Nanobody side chains at the surface of a RusA-like resolvase

The surface covered by this nanobody, on a RusA-like resolvase from Micrococcaceae, spanned helices, loops and a short stretch of strand, with nonpolar patches lying among charged residues.

Target sequence: MPELFIPQPADWINANQREHWAPRARRTKEWRRTAGLMARTARIGPYQRIHVTAHVHKKTRHAYDAHNLVPTLKAVMDGLVDAQVIPDDTNAHLTGPDPREGDARPHAPGITLTITQEETWTSH

Starting nanobody: EVQLVESGGGLVQPGRSLTLSCAASGFSVSTALMGWYRQAPGKQRELVAAIYRSIIYYADSVKGRFTISRDNAKNSIYLQMNSLRPEDTALYYCAAELDRDWREYWGQGTQVTVSS

Structure prediction before any mutation:
Amino acid sequence: MPELFIPQPADWINANQREHWAPRARRTKEWRRTAGLMARTARIGPYQRIHVTAHVHKKTRHAYDAHNLVPTLKAVMDGLVDAQVIPDDTNAHLTGPDPREGDARPHAPGITLTITQEETWTSH
Amino acid sequence: EVQLVESGGGLVQPGRSLTLSCAASGFSVSTALMGWYRQAPGKQRELVAAIYRSIIYYADSVKGRFTISRDNAKNSIYLQMNSLRPEDTALYYCAAELDRDWREYWGQGTQVTVSS
Repeated sequence: MPELFIPQPADWINANQREHWAPRARRTKEWRRTAGLMARTARIGPYQRIHVTAHVHKKTRHAYDAHNLVPTLKAVMDGLVDAQVIPDDTNAHLTGPDPREGDARPHAPGITLTITQEETWTSH
Repeated sequence: EVQLVESGGGLVQPGRSLTLSCAASGFSVSTALMGWYRQAPGKQRELVAAIYRSIIYYADSVKGRFTISRDNAKNSIYLQMNSLRPEDTALYYCAAELDRDWREYWGQGTQVTVSS
């Protein structure tokens, strides 16, 4: 199953981050747009059902909770739906995303998605 | 129209438990980024817990004591609060972030008071 790299297009969006809605909305849009573009360029999908594991690559290795990046991961998953990788991000079509700490990448921070196609049971 | 209605707040003694509920309408909780926030008097509102699909995040101050959960059939999220402390006293809000306009949607809040 394909791996898809989403280069970091804007600052990370943390669950505990306090900020005004406009800067957060801009970062969300940039992450969503970039994820969709990478998926379309790589011709990922369409699939009926997938499992996604997300390895987060920060510039440096610091202790952090990858679950704090849930808003970033939501934006990325919305981008996959925009690119029609899956019909929508409901449980019928998506398992995960499962966040993981990836290797530090000082010159190429971002998220590596591992996308595994799962069987559907409604294909009669 | 989007609505979030919290319930379950009240007055409890330290060490006891309480469960908050948030019923959502106008969108599905199954694909939204949902969260519980709290605001104590004179303090800024802070995130307590967040859930998006299989990803759950807890603030350090509540980790191990609070559990967020979701019931897609009831279109609701919950906050199970165990081992309550006086510093958990706050107005608790349910919040959602949807796909359409990047804005957060908020309930009216439910008061939790932990006192002897």

All structures were computed, as was every verdict on whether a change strengthened, weakened or maintained binding; nothing was measured. Numbering is sequential along each chain and follows no antibody scheme. Each mutant was built from the baseline, the best nanobody up to that point.

1. R53Y replaced a CDR2 arginine that hydrogen-bonded to target N91 and to the backbone of target D89, L94 and G96. Predicted binding suffered badly. No reliable pose emerged, but tyrosine presumably could not reproduce arginine's fan of hydrogen-bond donors.

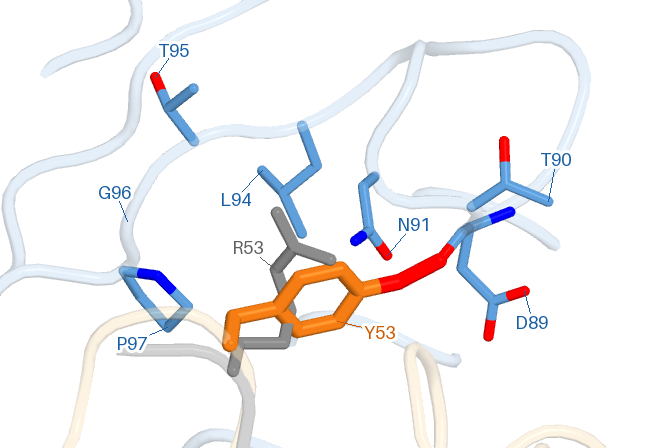
R53Y near target D89, N91, L94 and G96, with the old side chain gray, the new one orange and target residues blue. Throughout, dashed lines are the polar contacts of just the one model drawn; some don't hold up in repeat predictions, and the text doesn't count them.

2. I55L altered a CDR2 residue resting against target H67, V70, P97 and P99. Given this change, binding was expected to diminish. The mutant could not be placed with confidence; since the two side chains are isomers, shape probably mattered.

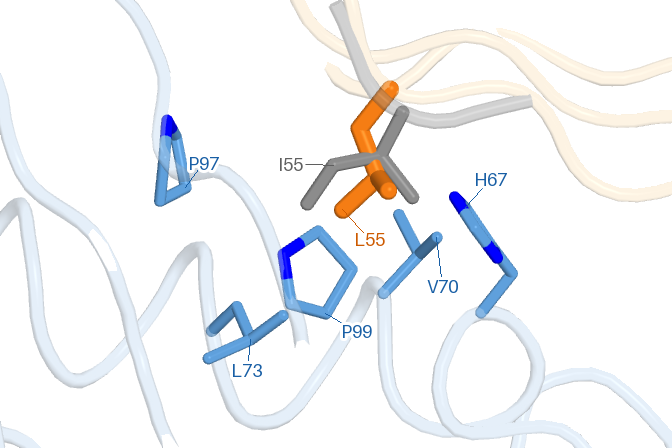
I55L near target H67, V70, P97 and P99.

3. R53Y again removed the arginine bonded to the target's D89–G96 loop, now alongside R103N, at a CDR3 residue that grazed target W21. Modeling suggested much looser binding. The pose was uncertain, and losing R53 was probably explanation enough.

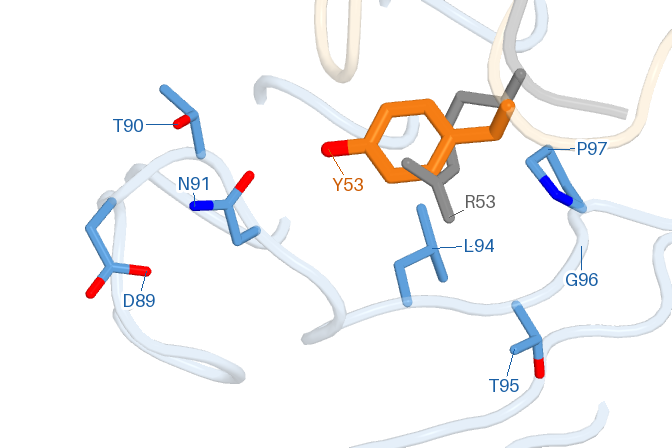
R53Y beside target D89, N91 and G96.

4. I55M changed the isoleucine beside target V70 and P99, while D99S replaced a CDR3 aspartate that lay near target D78 and bonded through its backbone to target R32. The computed verdict was strongly beneficial, and this mutant became the baseline. M55 reached target L73 but left P97, S99 hydrogen-bonded to target D89, and binder E97 gained a salt bridge to target K74. Relief of repulsion from D78 was a plausible cause, although this pair alone could not establish it.

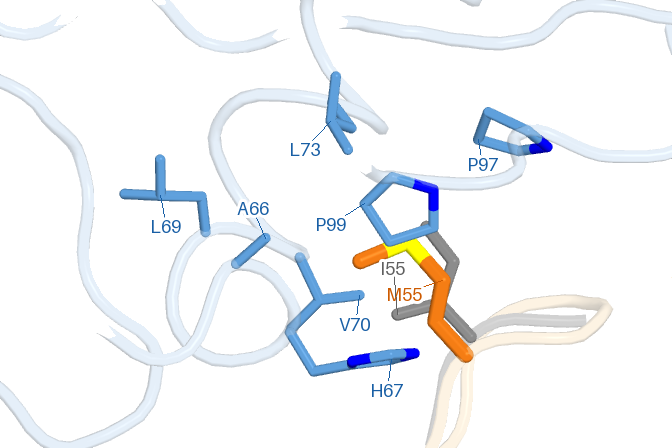
I55M near target H67, V70, L73 and P99.

5. E97N and D101A neutralized two CDR3 acids, the first salt-bridged to target R24 and K74, the second bonded through its backbone to K74. The pair was predicted to reduce affinity sharply. No trustworthy pose resulted, though lost attraction to these basic residues was a reasonable suspect.

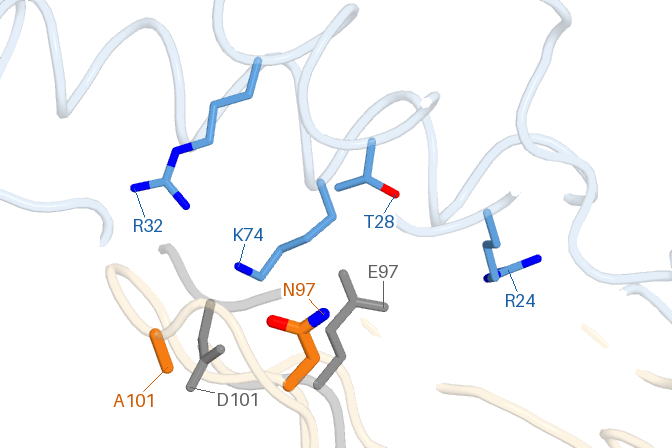
E97N and D101A near target R24 and K74.

6. W102D removed a CDR3 tryptophan lying against target A25, T28 and K29, and E104V changed a residue without lasting target contact. The computed result was a probable improvement, and both changes entered the baseline. D102 only brushed target A25 and K29, and V104 stayed unengaged. Elsewhere, binder Y57 regained contact with target H67, and binder R45 no longer sat near the like-charged target R18. These indirect shifts may have helped, but neither change could be credited alone.

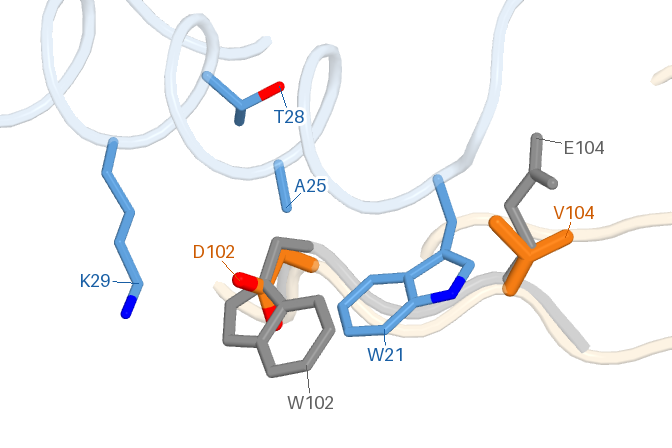
W102D and E104V with target A25, T28 and K29.

7. M55Y replaced the methionine touching target H67, V70, L73 and P99. R100H replaced a CDR3 arginine that lay along target R32, D78 and V81 and formed a salt bridge with D82. With these changes, modeled binding suffered greatly. No dependable pose was available; crowding at position 55 and loss of the salt bridge were both possible causes.

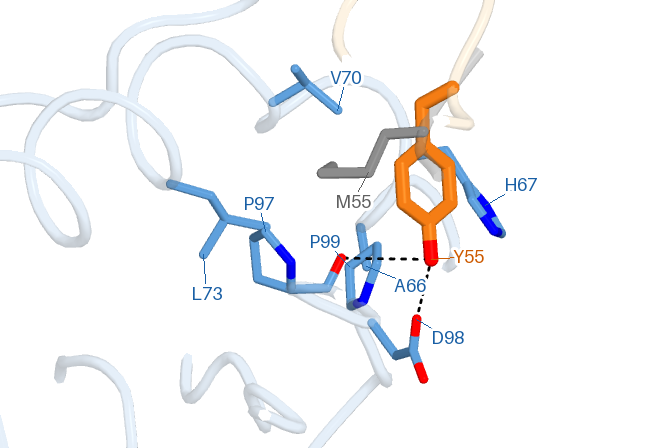
M55Y near target H67, V70 and P99.

8. M55P and R100L changed the same residues, which faced target V70 and D82 respectively. Given this pair, the model expected greatly diminished binding. P55 touched target V70, P97 and P99 but lost H67 and L73, while L100 held no stable contact. Binder S54 also lost its hydrogen bonds to target P97 and D98. Proline may have distorted CDR2, and leucine offered no charge to pair with D82.

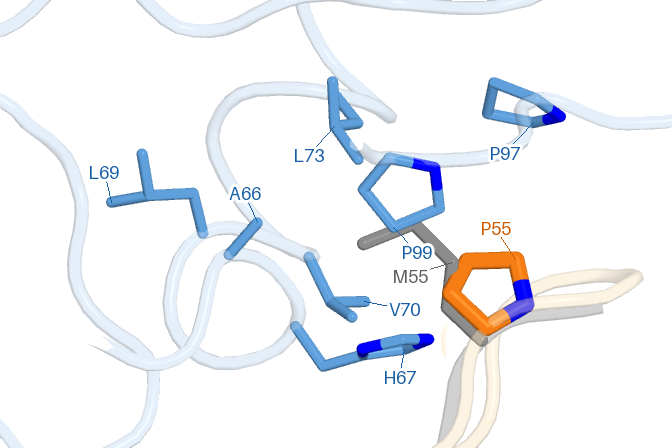
M55P near target V70, P97 and P99.

9. R53V shortened the side chain bonded to the target's D89–G96 loop. The modeled complex suggested far looser binding than the baseline's. Valine touched target N91 and L94 but made none of arginine's hydrogen bonds, implying that nonpolar contact was a poor substitute beside backbone carbonyls.

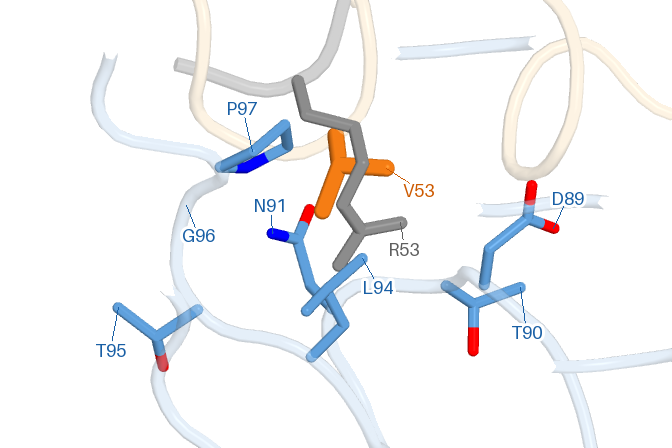
R53V near target N91, L94 and G96.

10. S54G removed a CDR2 serine bonded to target D98 and the P97 backbone. Y57N replaced a tyrosine that covered target A15, N16, H67 and N68 and hydrogen-bonded to N16. The predicted verdict was detrimental. G54 made no lasting contact and N57 engaged only target N68, so either loss could have contributed.

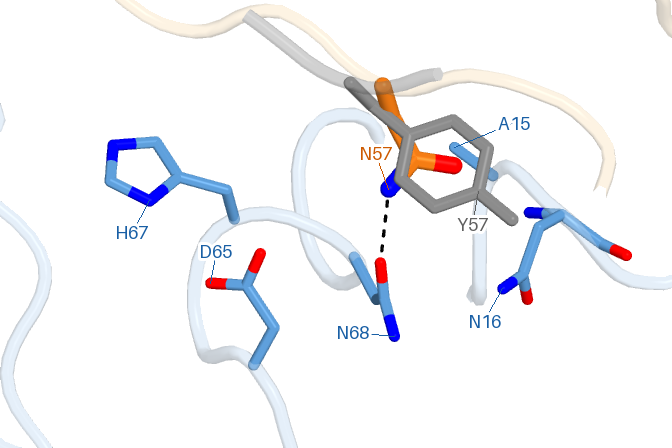
Y57N near target A15, N16, H67 and N68.

11. M55E put an acid where methionine met target V70 and L73, and Y57N removed the ring covering target A15 and N16. Together they were predicted to reduce affinity severely. E55 hydrogen-bonded to target H67 but lost V70 and L73 and approached the acidic D98; N57 kept only target H67 and N68. Charge repulsion probably compounded the lost packing.

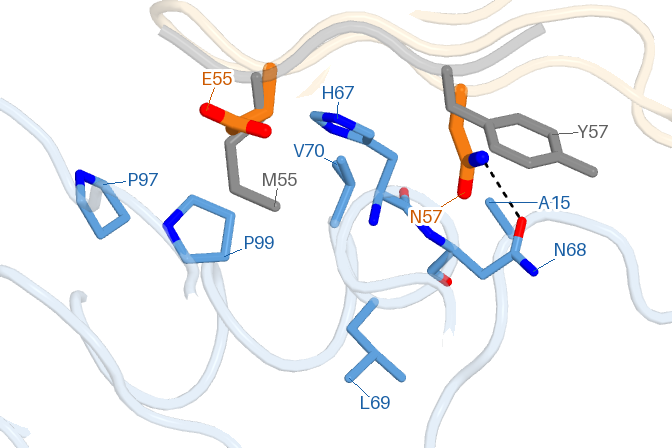
M55E and Y57N near target H67, N68, V70 and P99.

12. T31M and L33I changed CDR1, where threonine touched target D89 and leucine rested on target V70, P71 and K74. The prediction was a probable impairment. M31 added target T90 and I33 kept leucine's partners, but binder S54 lost its hydrogen bonds while others formed elsewhere. The contacts offered no clear explanation.

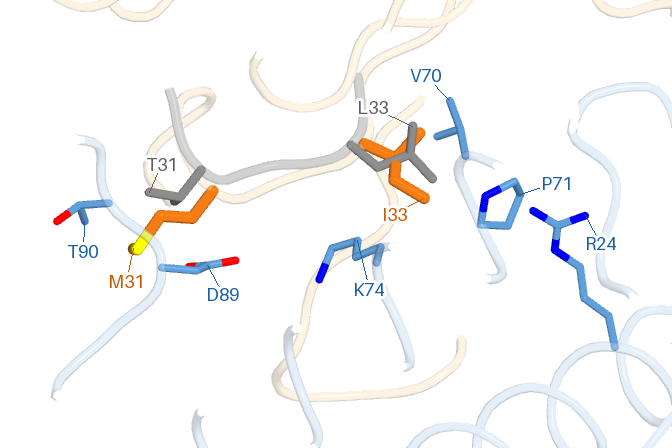
T31M and L33I near target V70, P71, K74 and D89.

13. T31H and L33Q placed polar side chains at those same positions, beside target D89 and V70 respectively. Here, predicted binding suffered heavily. Both kept their partners and H31 added target T90, but binder Y52 left target V70 and binder S54 again lost its bonds. Burying an amide against nonpolar residues may have been costly, though histidine's share was unknown.

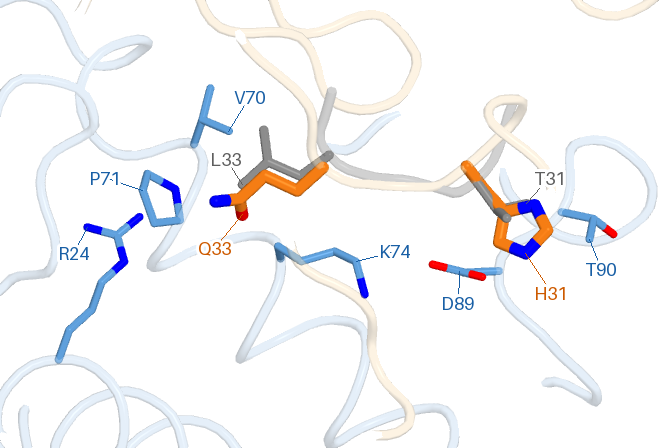
T31H and L33Q near target V70, P71, D89 and T90.

14. M55F introduced a ring where methionine reached target L73, and Y57H shrank the ring spanning target A15, N16, H67 and N68. Given both, much weaker binding was expected. F55 traded target L73 for P97 and D98, and H57 bonded to target N16 and N68 but left H67. Binder Y52 lost target M77 and binder S54 lost its bonds, suggesting that CDR2 had been displaced.

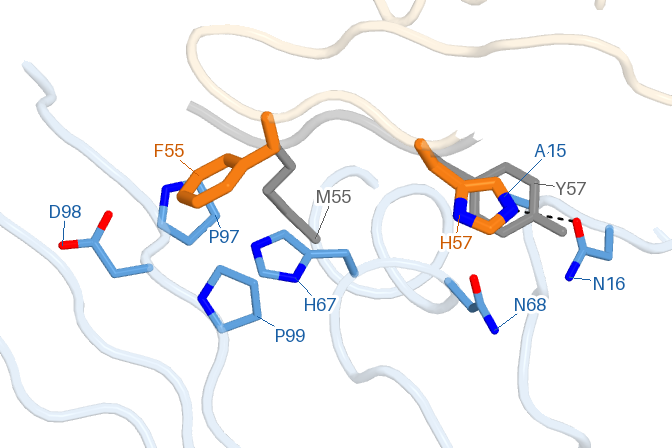
M55F and Y57H near target N16, H67, N68 and P99.

15. S99N replaced the serine bonded to target D89, and R100I the arginine paired with target D82. The modeled complex pointed to much looser binding. N99 made only a backbone hydrogen bond to target R32, and I100 found no steady partner. CDR3 had apparently lost its hold on the target's acidic residues.

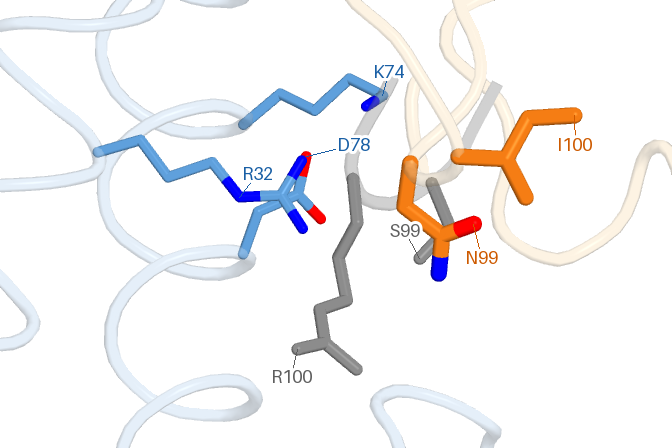
S99N and R100I near target R32, K74 and D78, with the old binder laid onto the new pose.

16. S28T changed a CDR1 residue with no persistent contact, while Y57N again removed the tyrosine lying across target A15, N16, H67 and N68. The computed verdict was unfavorable. T28 remained unengaged, and N57 this time reached the same partners as tyrosine, although binder S54 lost its bonds. A small amide may have covered that surface less well than a ring.

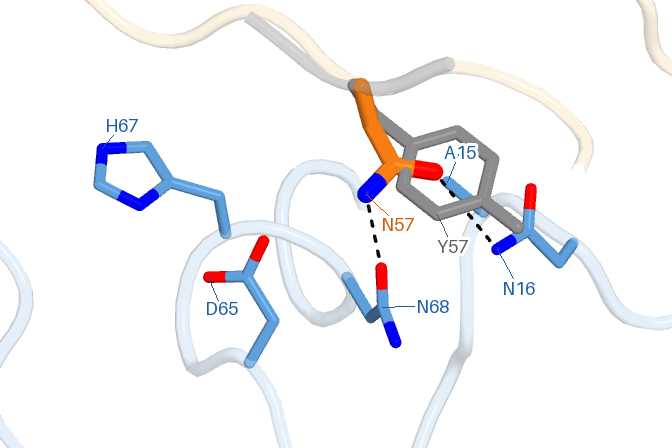
Y57N beside target N16, H67 and N68.

17. R53T substituted a short polar side chain for the arginine bonded to target D89, N91, L94 and G96. It was predicted to lower affinity greatly. Threonine touched target L94 and kept a hydrogen bond only to the G96 backbone, suggesting that polarity without reach was insufficient.

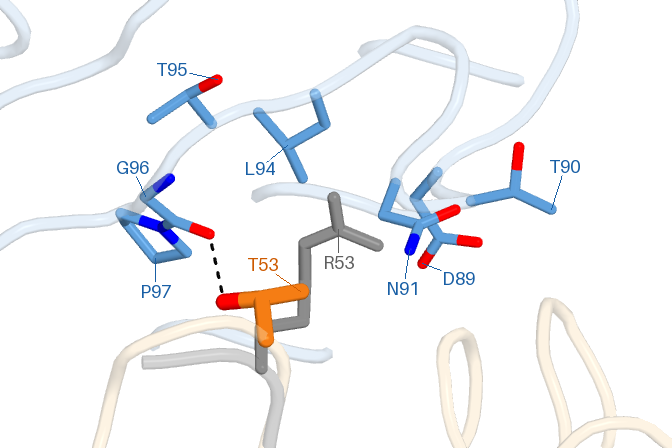
R53T near target N91, L94 and G96.

18. R100H, now alone, replaced the arginine that paired with target D82 and bonded through its backbone to target R32 and D78. The model indicated a probable large impairment. Histidine merely grazed R32. Being shorter and mostly neutral, it presumably could not sustain the salt bridge and packing that held this loop down.

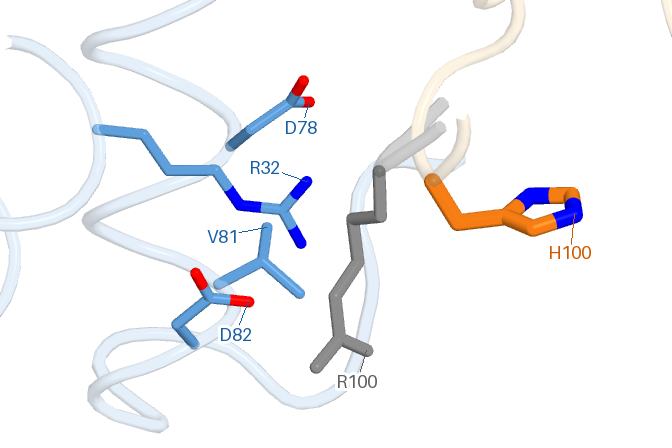
R100H near target R32, D78, V81 and D82.

19. M55I restored isoleucine where methionine touched target H67, V70, L73 and P99. Predicted binding improved, and this mutant became the baseline. I55 kept all those partners except L73, so the contacts did not explain the gain; perhaps the stiffer side chain cost less to immobilize. The result also hinted that D99S had driven the gain in mutant 4.

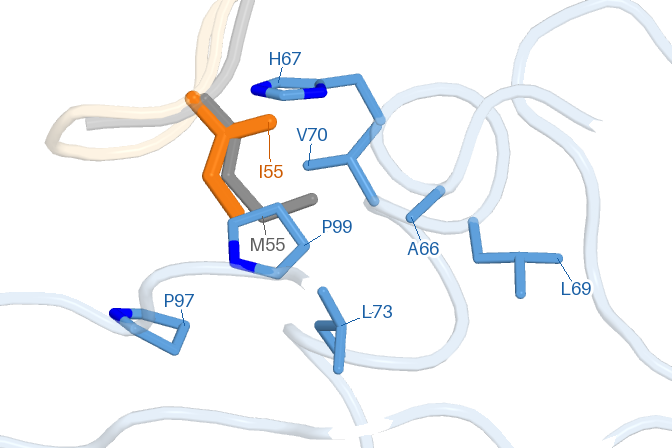
M55I near target H67, V70, L73 and P99.

The best design overall carried D99S, W102D and E104V, with position 55 back at isoleucine. Its interface was modeled with confidence, and it was predicted to bind far better than the starting nanobody.

Final sequence: EVQLVESGGGLVQPGRSLTLSCAASGFSVSTALMGWYRQAPGKQRELVAAIYRSIIYYADSVKGRFTISRDNAKNSIYLQMNSLRPEDTALYYCAAELSRDDRVYWGQGTQVTVSS

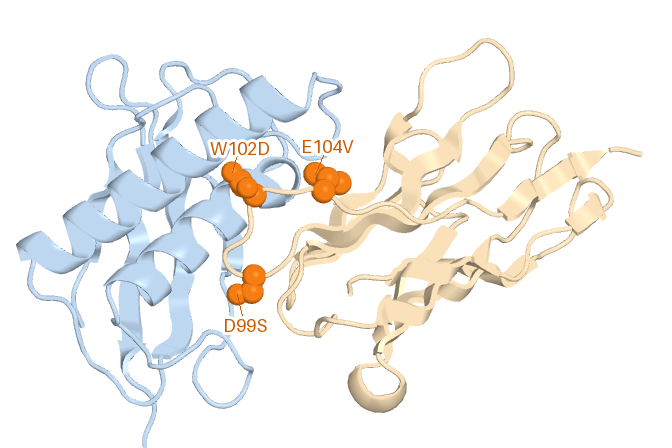
The final complex, with the target pale blue, the binder pale orange and the side chains changed by D99S, W102D and E104V as orange spheres.

The predictions favored a binder anchored by two arginines: R53, donating hydrogen bonds to the target's D89–G96 loop, and R100, reaching target D82. Every mutant lacking either fared far worse. They also favored isoleucine at 55 against target V70 and P99, ahead of methionine or leucine, and disfavored mutants with an aromatic ring, proline or an acid there. Binder Y52 lay on the adjoining surface but was never varied.

On the less direct evidence of paired changes, the predictions favored a broad aromatic Y57, a small T31, a nonpolar L33, an acidic E97 facing target R24 and K74, and a small neutral S99. D102 with V104 was preferred to the original tryptophan and glutamate, despite touching less of the target. The features to avoid, by these predictions, were acids beside target D78 or D98, polar side chains against the patch around target V70, and substitutes for either anchoring arginine.